Reading a minibinder's interface, one mutant at a time

The target is a ubiquitin-like protease family domain from the legume tribe Fabeae: MLLQELGVGVIHTYIRFLYDNFMRGNDQLSNRFRFVSSSLVNKALICREPDSCREYLVKRFMASSTNNLYLWPYNSGCHWLLLAIDPLKEVVYFLNSIDGEWTNYPDMKQLVDTSIKVFRSQRQARVPRTKSSNITWIKVQCPL

The starting binder is a 66-residue design with three helices: QSLFSYIREYIRGHWAESKGSPDDDDRERRFRRFERLFESLSRLPGDDDEDVTAILFLLYFFLLFI

Modelled complex:
């Protein structure tokens, strides 16, 4: 159906609706959530311009002085999934409606991992713990 | 009333209304799937804020329809 083929514009409009109706004027929510643009970082751009995608994400992470959860709707080419990224804790929550985990989306996984690691480096001259350098990915159990 | 409380009451009310219907199995299965999703989102490590859970729920649920 044509509505099922709606793109990033519909998602951004819905995100604006959520912000305007539930988050604006609520400092707790507006200080907790940030959104990653699905038009500025997507599967095609990760393939063609990975450095630009990384620079965008790092800039987004650096722009906040608080612990934020960054919400990124990602189109796999066949469906939408959601990442909730906590760059300070170095944790990624993975919400997918079909079978499979982040290993099915390696370019996306590599982009997020690399961006968090660059953010780690720019945030402090020295990493407090060098032994656990990998980013933690958590599958959110969604029986849908 | 908070957004989280509104969503939680809606889910509970829908369950109560669907009880005893002849086509209950399919509706009940879908309803329990929504309820489990909401509970899973409320258990994200390091985040006890109910309104955070509600925003995640609303966004992810929307993505399932597109």
């Amino acid at each position: 159906m044509l509505l099922q083929e709606l793109g990033v514009g519909v998602i951004h409009t819905y995100i604006r609706f959520l912000y305007d109706n539930f988050m604006r004027g609520n400092d707790q929510l507006s200080n907790r959530f940030r959104f990653v643009s699905s038009s500025l970082v997507n599967k095609a751009l990760i393939c063609r311009e990975p450095d630009s995608c990384r620079e965008y994400l790092v800039k987004r992470f650096m722009a906040s002085s608080t612990n934020n959860l960054y919400l990124w709707p990602y189109n796999s080419g066949c469906h939408w999934l959601l990442l909730a990224i906590d760059p300070l804790k170095e944790v990624v929550y993975f919400l997918n409606s079909i079978d499979g985990e982040w290993t099915n989306y390696p370019d996306m996984k590599q982009l997020v991992d690399t961006s968090i690691k660059v953010f780690r480096s720019q945030r402090q001259a020295r990493v407090p713990r060098t032994k656990s350098s990998n980013i933690t990915w958590i599958k959110v159990q969604c029986p849908l | 009333q908070s957004l989280f409380s509104y969503i939680r009451e809606y889910i509970r009310g829908h369950w109560a209304e669907s009880k005893g219907s002849p086509d209950d199995d399919d509706r009940e299965r879908r309803f329990r799937r929504f309820e489990r999703l909401f509970e899973s989102l409320s258990r994200l490590p390091g985040d006890d804020d109910e309104d955070v859970t509600a925003i995640l729920f609303l966004l992810y649920f929307f993505l399932l329809f597109i």

The target's site combines a hydrophobic surface, including Ile11, Tyr14, Phe33, Trp80 and Leu82, with charged Arg32, Asp86 and Lys89 and a tail running from Val140 to Leu144. All structures and outcomes here are computed, with a model's judgment of the interface standing in for an assay. Every swap is made in the binder, on the running best. At first that is the starting design, which the model cannot place reliably.

Following leucine 41 to isoleucine, leucine 44 to phenylalanine, tyrosine 60 to glutamate and leucine 63 to glutamine, how does the binder compare with the running best?

Prediction: It binds worse. These swaps span the second and third helices, but neither design docks convincingly, so contacts cannot explain the drop.

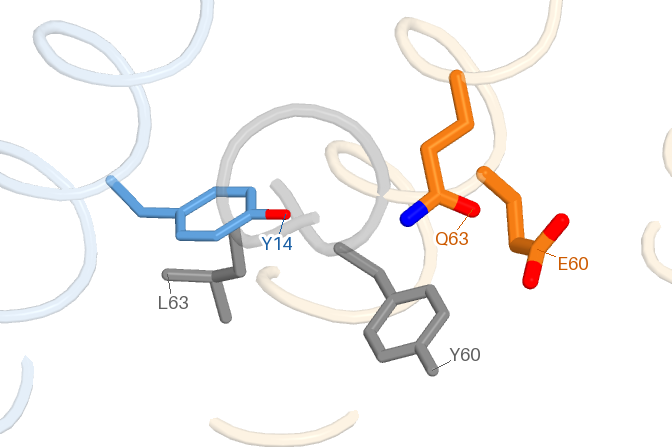
Tyrosine 60 to glutamate and leucine 63 to glutamine near target Tyr14, with the old binder overlaid on the new pose, old side chains gray, new ones orange and target residues blue. These views use one predicted model apiece and draw its polar contacts as dashes; the text follows the consensus of the predictions, so the two can differ.

Do arginine 33 to alanine and leucine 41 to isoleucine compromise recognition of the target?

Prediction: Yes, recognition suffers. Both lie in the second helix, and again there is no dependable pose to interpret.

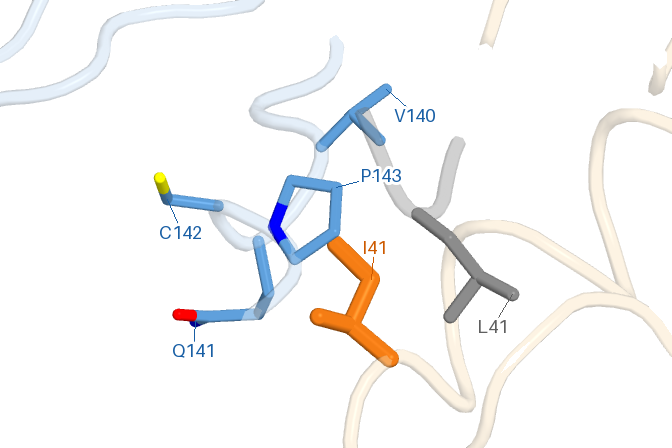
Leucine 41 to isoleucine near target Val140 to Pro143, with the old binder overlaid on the new pose.

Is my colleague right that the mutant with proline 45 to methionine and phenylalanine 61 to alanine should bind more poorly?

Prediction: No, it binds more strongly and becomes the running best. A credible pose appears, with the loop's Met45 against target Tyr93, while Ala61 in the third helix makes no lasting contact. Methionine offers more reach and backbone freedom than proline, though either swap could be responsible.

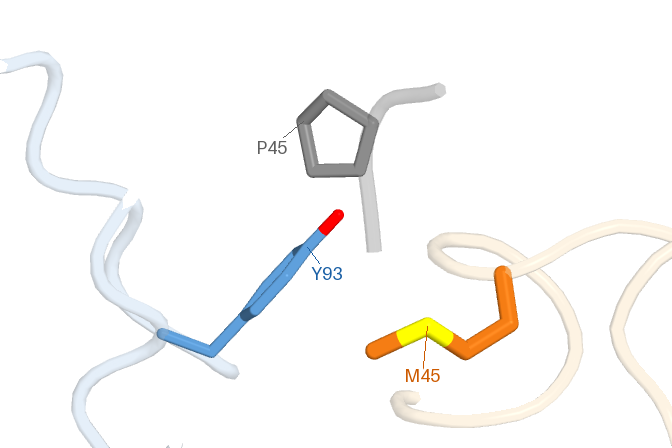
Proline 45 to methionine beside target Tyr93, with the old binder overlaid on the new pose.

Is the mutant with arginine 12 to serine and isoleucine 66 to methionine predicted to be the better binder?

Prediction: No, it is comparable and is not kept. Position 12 stays off the interface. The terminal Met66 retains isoleucine's contacts with target Ile11 and Trp80 and adds Gly7 and Val10, without evident benefit.

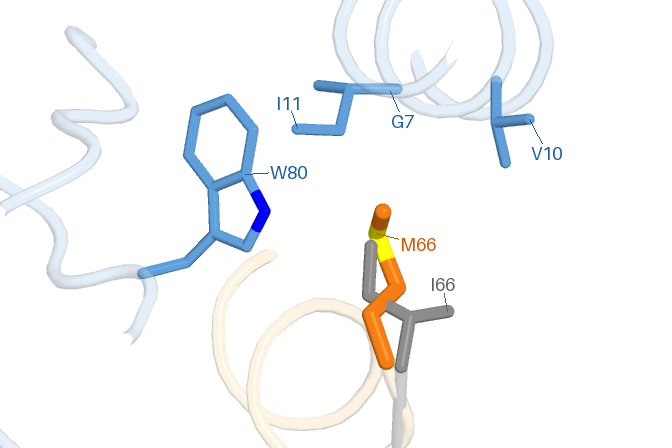
Isoleucine 66 to methionine beside target Gly7, Val10, Ile11 and Trp80.

Is combining isoleucine 55 to phenylalanine, tyrosine 60 to glutamine, leucine 63 to glutamine and isoleucine 66 to glutamate an upgrade?

Prediction: No, a steep downgrade, with no reliable pose. In the running best, Ile55 lies against target Met23 and Phe33, Tyr60 against Leu82 and Leu95, and Leu63 and Ile66 against Ile11 and Trp80. Three polar replacements probably suit this greasy surface poorly.

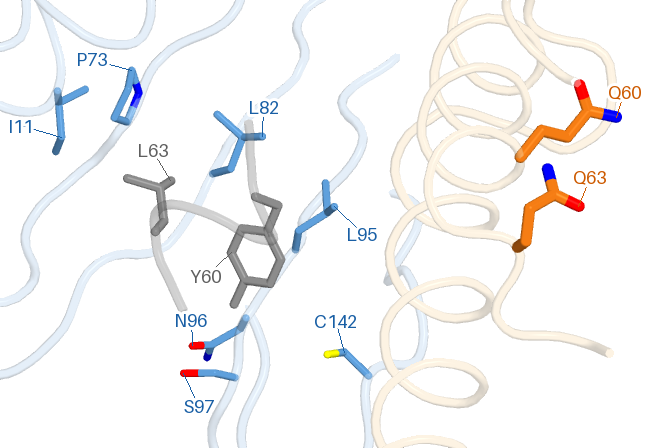
Tyrosine 60 and leucine 63 to glutamine, overlaid on the earlier pose near target Ile11, Pro73, Leu82 and Leu95.

What do aspartate 51 to leucine and isoleucine 55 to glutamine do to predicted affinity?

Prediction: They lower it sharply, and docking becomes uncertain. Early in the third helix, Asp51 had touched target Leu29. Placing a polar amide where Ile55 met target Met23 and Phe33 may be costly, but the swaps are not separated.

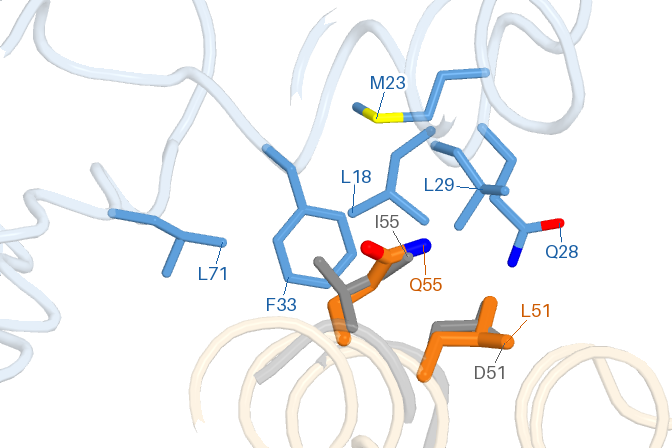
Isoleucine 55 to glutamine and aspartate 51 to leucine near target Met23, Leu29 and Phe33.

Following serine 40 to threonine, tyrosine 60 to phenylalanine, leucine 63 to tyrosine and isoleucine 66 to glutamine, how does the binder compare?

Prediction: It binds far worse, without a settled pose. Ser40 and Tyr60 had hydrogen-bonded to the target backbone at Gln141 and Ser97, respectively. Phenylalanine lacks the hydroxyl for such a bond, and tyrosine may crowd Leu63's niche beside target Pro73 and Trp80.

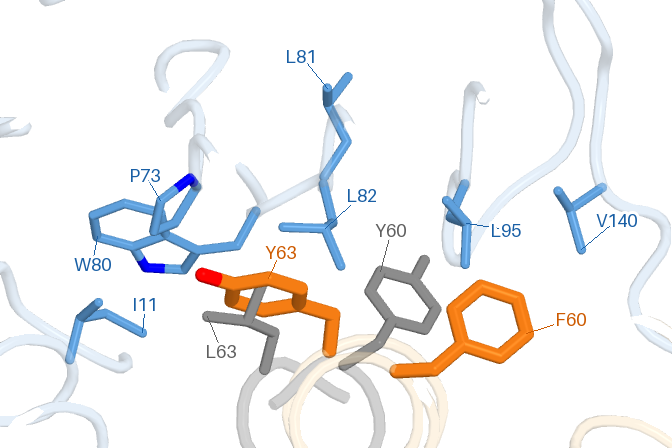
Leucine 63 to tyrosine and tyrosine 60 to phenylalanine near target Pro73, Trp80, Leu82 and Leu95.

Do tyrosine 60 to asparagine and phenylalanine 62 to leucine compromise recognition?

Prediction: Yes, severely, and the model can no longer place the binder. The third helix loses two rings, one from target Leu82 and Leu95, the other from Val10, Ile11 and Tyr14. Smaller side chains probably leave these patches poorly covered.

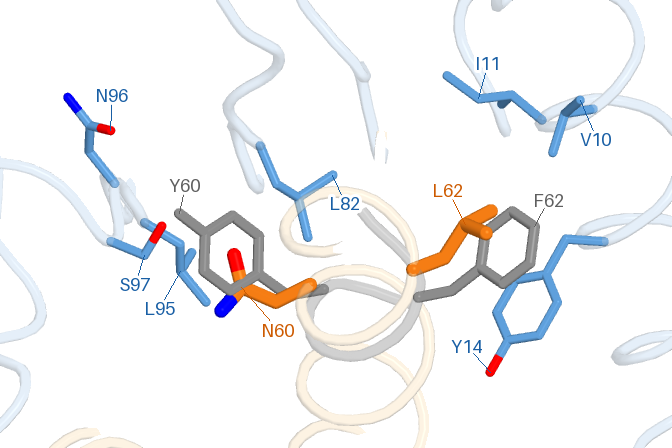
Tyrosine 60 to asparagine and phenylalanine 62 to leucine near target Ile11, Tyr14, Leu82 and Leu95.

My colleague expects weaker binding from arginine 36 to tyrosine with methionine 45 to glutamate. Would you agree?

Prediction: Your colleague is right, by a wide margin, and no trustworthy pose remains. Arg36 had rested on target Pro143 and Met45 on target Tyr93. A charge may be a poor substitute for methionine's nonpolar contact, though the tyrosine could also matter.

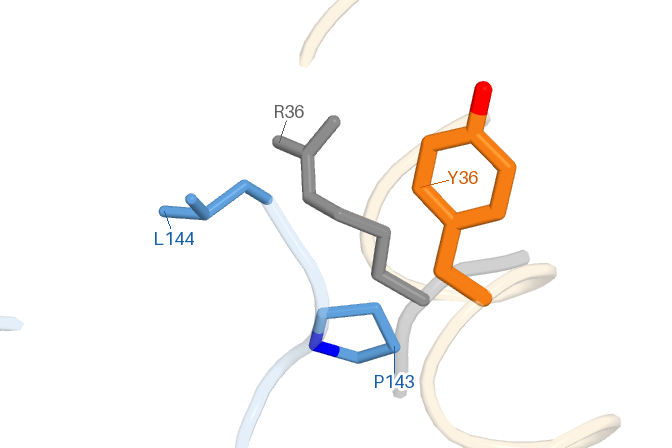
Arginine 36 to tyrosine near target Pro143 and Leu144.

Is the mutant with tyrosine 6 to arginine, leucine 44 to aspartate, aspartate 48 to leucine and valine 52 to glutamate predicted to be the better binder?

Prediction: Yes, and all four swaps carry forward. Val52 had touched only target Phe33; Glu52 keeps that contact, forms a salt bridge with target Arg32 and hydrogen-bonds to Gln28. The binder's Asp47 now pairs with Arg32 too. Asp44 trades packing on target Tyr93 and Ile138 for a hydrogen bond to the Gln141 backbone. Leu48 only grazes the target, and Arg6 stays clear. Better polar pairing plausibly explains the shared gain.

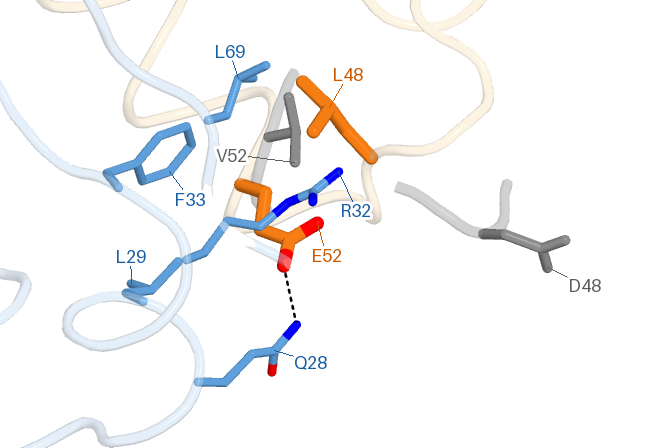
Valine 52 to glutamate and aspartate 48 to leucine near target Gln28, Arg32, Phe33 and Leu69.

Is leucine 37 to alanine with leucine 56 to valine an upgrade?

Prediction: Yes, and this becomes the running best. Leu37 touched target Cys142 alone, whereas Ala37 also meets Pro143 and Leu144, and the binder's Leu41 gains a backbone-to-backbone hydrogen bond with target Gln141. Val56 contacts target Phe33 in place of Leu71. Less bulk may let the second helix settle against the tail.

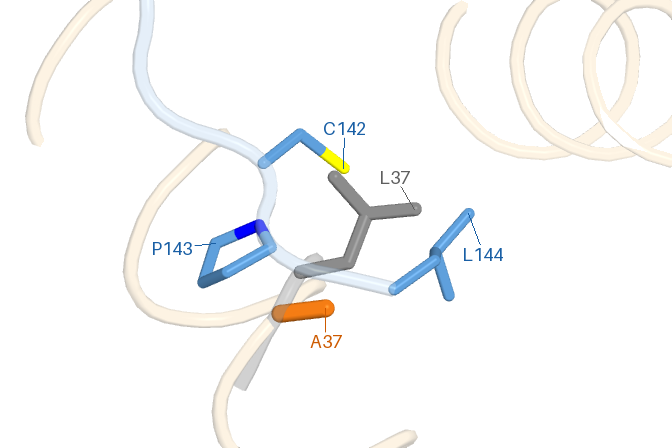
Leucine 37 to alanine beside target Cys142, Pro143 and Leu144.

What do alanine 37 to leucine, aspartate 51 to tryptophan, valine 56 to isoleucine and leucine 63 to valine do to predicted affinity?

Prediction: They reduce it greatly. Leu37 retains only target Pro143, and the binder's Arg33 and Leu41 lose their hydrogen bonds to the tail, consistent with crowding. Shorter Val63 loses target Ile11, Pro73 and Leu82. Trp51 gains no new partner, while Ile56 adds target Leu71.

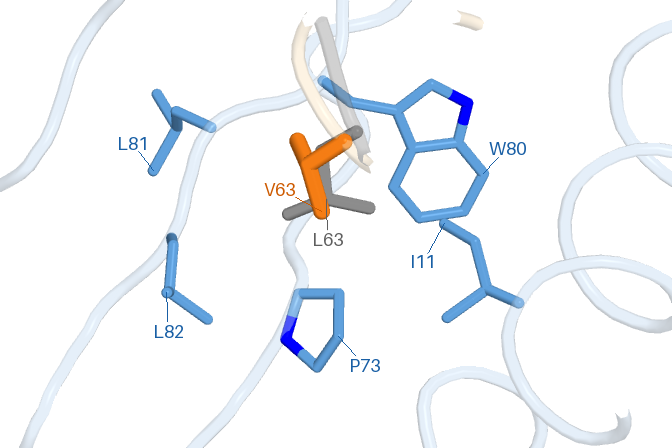
Leucine 63 to valine near target Ile11, Pro73, Trp80 and Leu82.

Following tyrosine 10 to histidine and proline 22 to arginine, how does the binder compare?

Prediction: It binds comparably, so the running best stands. These positions, in the first helix and the following loop, make no steady target contact before or after.

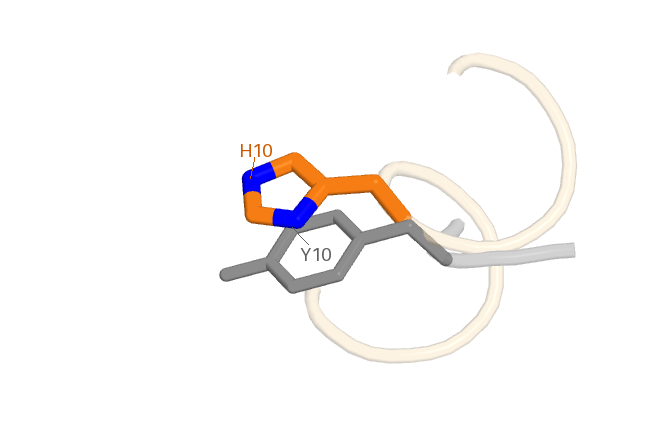
Tyrosine 10 to histidine, with no target residue near enough to draw.

Do aspartate 44 to glutamate, aspartate 47 to arginine, phenylalanine 62 to leucine and leucine 63 to tyrosine compromise recognition?

Prediction: Yes, badly. Asp47 had salt bridges with target Arg32 and Lys89, which a positive arginine cannot form. Glu44 loses the hydrogen bond to target Gln141, and Leu62 loses target Val10. Tyr63 gives up target Pro73 but bonds to the Leu81 backbone. The charge reversal is a plausible contributor.

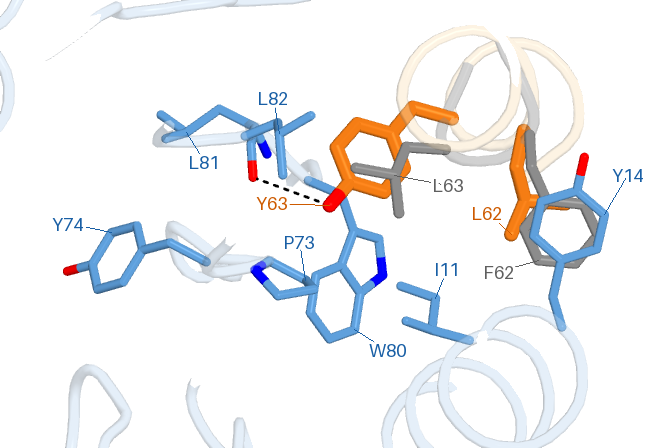
Leucine 63 to tyrosine and phenylalanine 62 to leucine near target Ile11, Tyr14, Trp80 and Leu81.

Is my colleague right to expect poorer binding from leucine 58 to tyrosine with phenylalanine 62 to asparagine?

Prediction: Yes, it binds more weakly. Tyr58 keeps leucine's contacts with target Leu18 and Phe22 and adds Phe17, but Asn62 abandons target Val10 and Ile11. Extra coverage at one spot apparently fails to offset losses elsewhere, including along the tail.

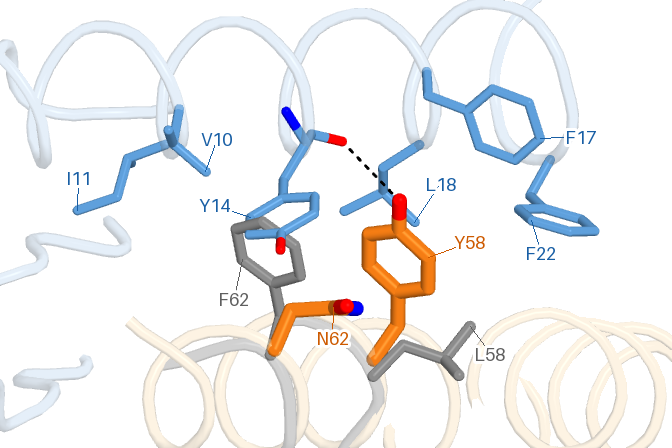
Leucine 58 to tyrosine and phenylalanine 62 to asparagine near target Val10, Ile11, Tyr14 and Phe17.

Is the mutant with isoleucine 7 to valine and serine 18 to arginine predicted to be the better binder?

Prediction: No, it is about equal and is set aside. Neither position, in the first helix or its adjoining loop, engages the target.

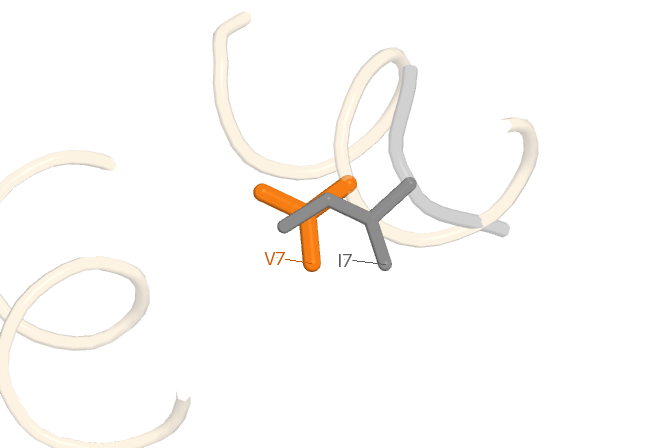
Isoleucine 7 to valine, with no target residue near enough to draw.

Is arginine 33 to methionine with leucine 48 to tyrosine an upgrade?

Prediction: No, a downgrade. Arg33 hydrogen-bonded to the backbone of target Leu144, whereas methionine merely brushes the tail. Tyr48 keeps target Leu69, adds Arg32 and Tyr93, and bonds to Asp86, so the added contacts do not guarantee a gain.

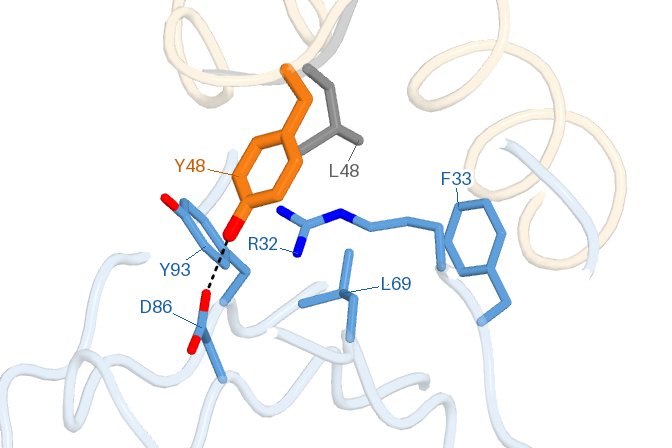
Leucine 48 to tyrosine near target Arg32, Leu69, Asp86 and Tyr93.

What do tyrosine 10 to histidine and serine 18 to arginine do to predicted affinity?

Prediction: Nothing meaningful, and the running best stays. Both remain off the interface. The binder's Arg33 and Leu58 each lose a hydrogen bond, suggesting that one such loss need not decide an outcome.

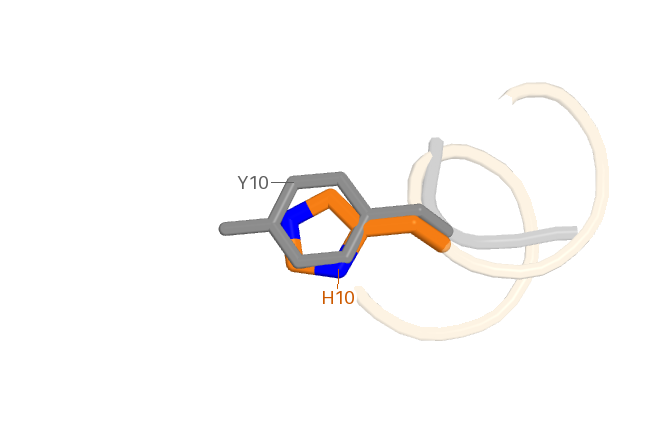
Tyrosine 10 to histidine, shown without target residues because none is close.

Following aspartate 47 to threonine and isoleucine 55 to methionine, how does the binder compare?

Prediction: It binds worse. Neutral Thr47 forfeits the salt bridges to target Arg32 and Lys89 and the hydrogen bond to Tyr93. Met55 stays on target Met23 and Phe33, exchanging Leu29 for Leu18. Losing the charge seems the likelier cause, though it is not tested alone.

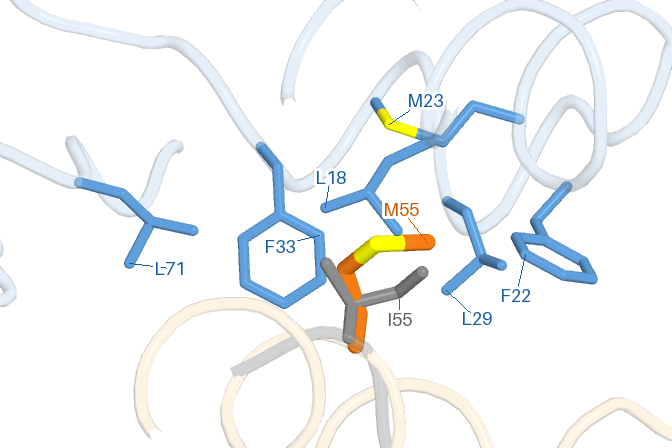
Isoleucine 55 to methionine near target Leu18, Met23, Leu29 and Phe33.

The overall best carries Arg6, Ala37, Asp44, Met45, Leu48, Glu52, Val56 and Ala61. It has a confidently modelled interface and is predicted to bind far better than the start: QSLFSRIREYIRGHWAESKGSPDDDDRERRFRRFERAFESLSRDMGDLDEDETAIVFLLYAFLLFI

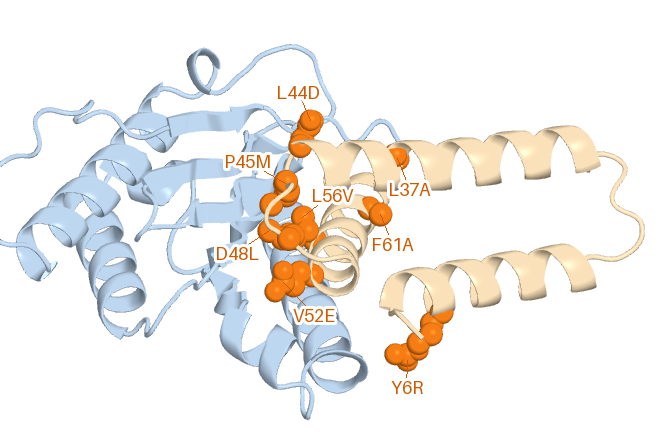
The final complex, with the target pale blue, the binder pale orange and side chains that differ from the start as orange spheres.

Although the swaps come in groups, the predictions favor a consistent design. The binder's third helix should cover the target's hydrophobic surface with Ile55, Leu58, Phe62 and Leu63, followed by nonpolar isoleucine or methionine at 66. Tyr60 supplies both a ring and a hydroxyl. Binder positions 47 and 52 suit acids facing target Arg32, with Asp47 also reaching Lys89, while Met45 covers target Tyr93. Along the target's tail, the predictions favor a small Ala37 and backbone hydrogen-bond partners at binder positions 33, 40 and 44.

They argue against polar replacements on the hydrophobic face, resizing binder positions 62 or 63, bulk at 37, and neutralizing or reversing the charge at 47. The swaps tried at binder positions 7, 10, 12, 18 and 22, away from the target, make little predicted difference.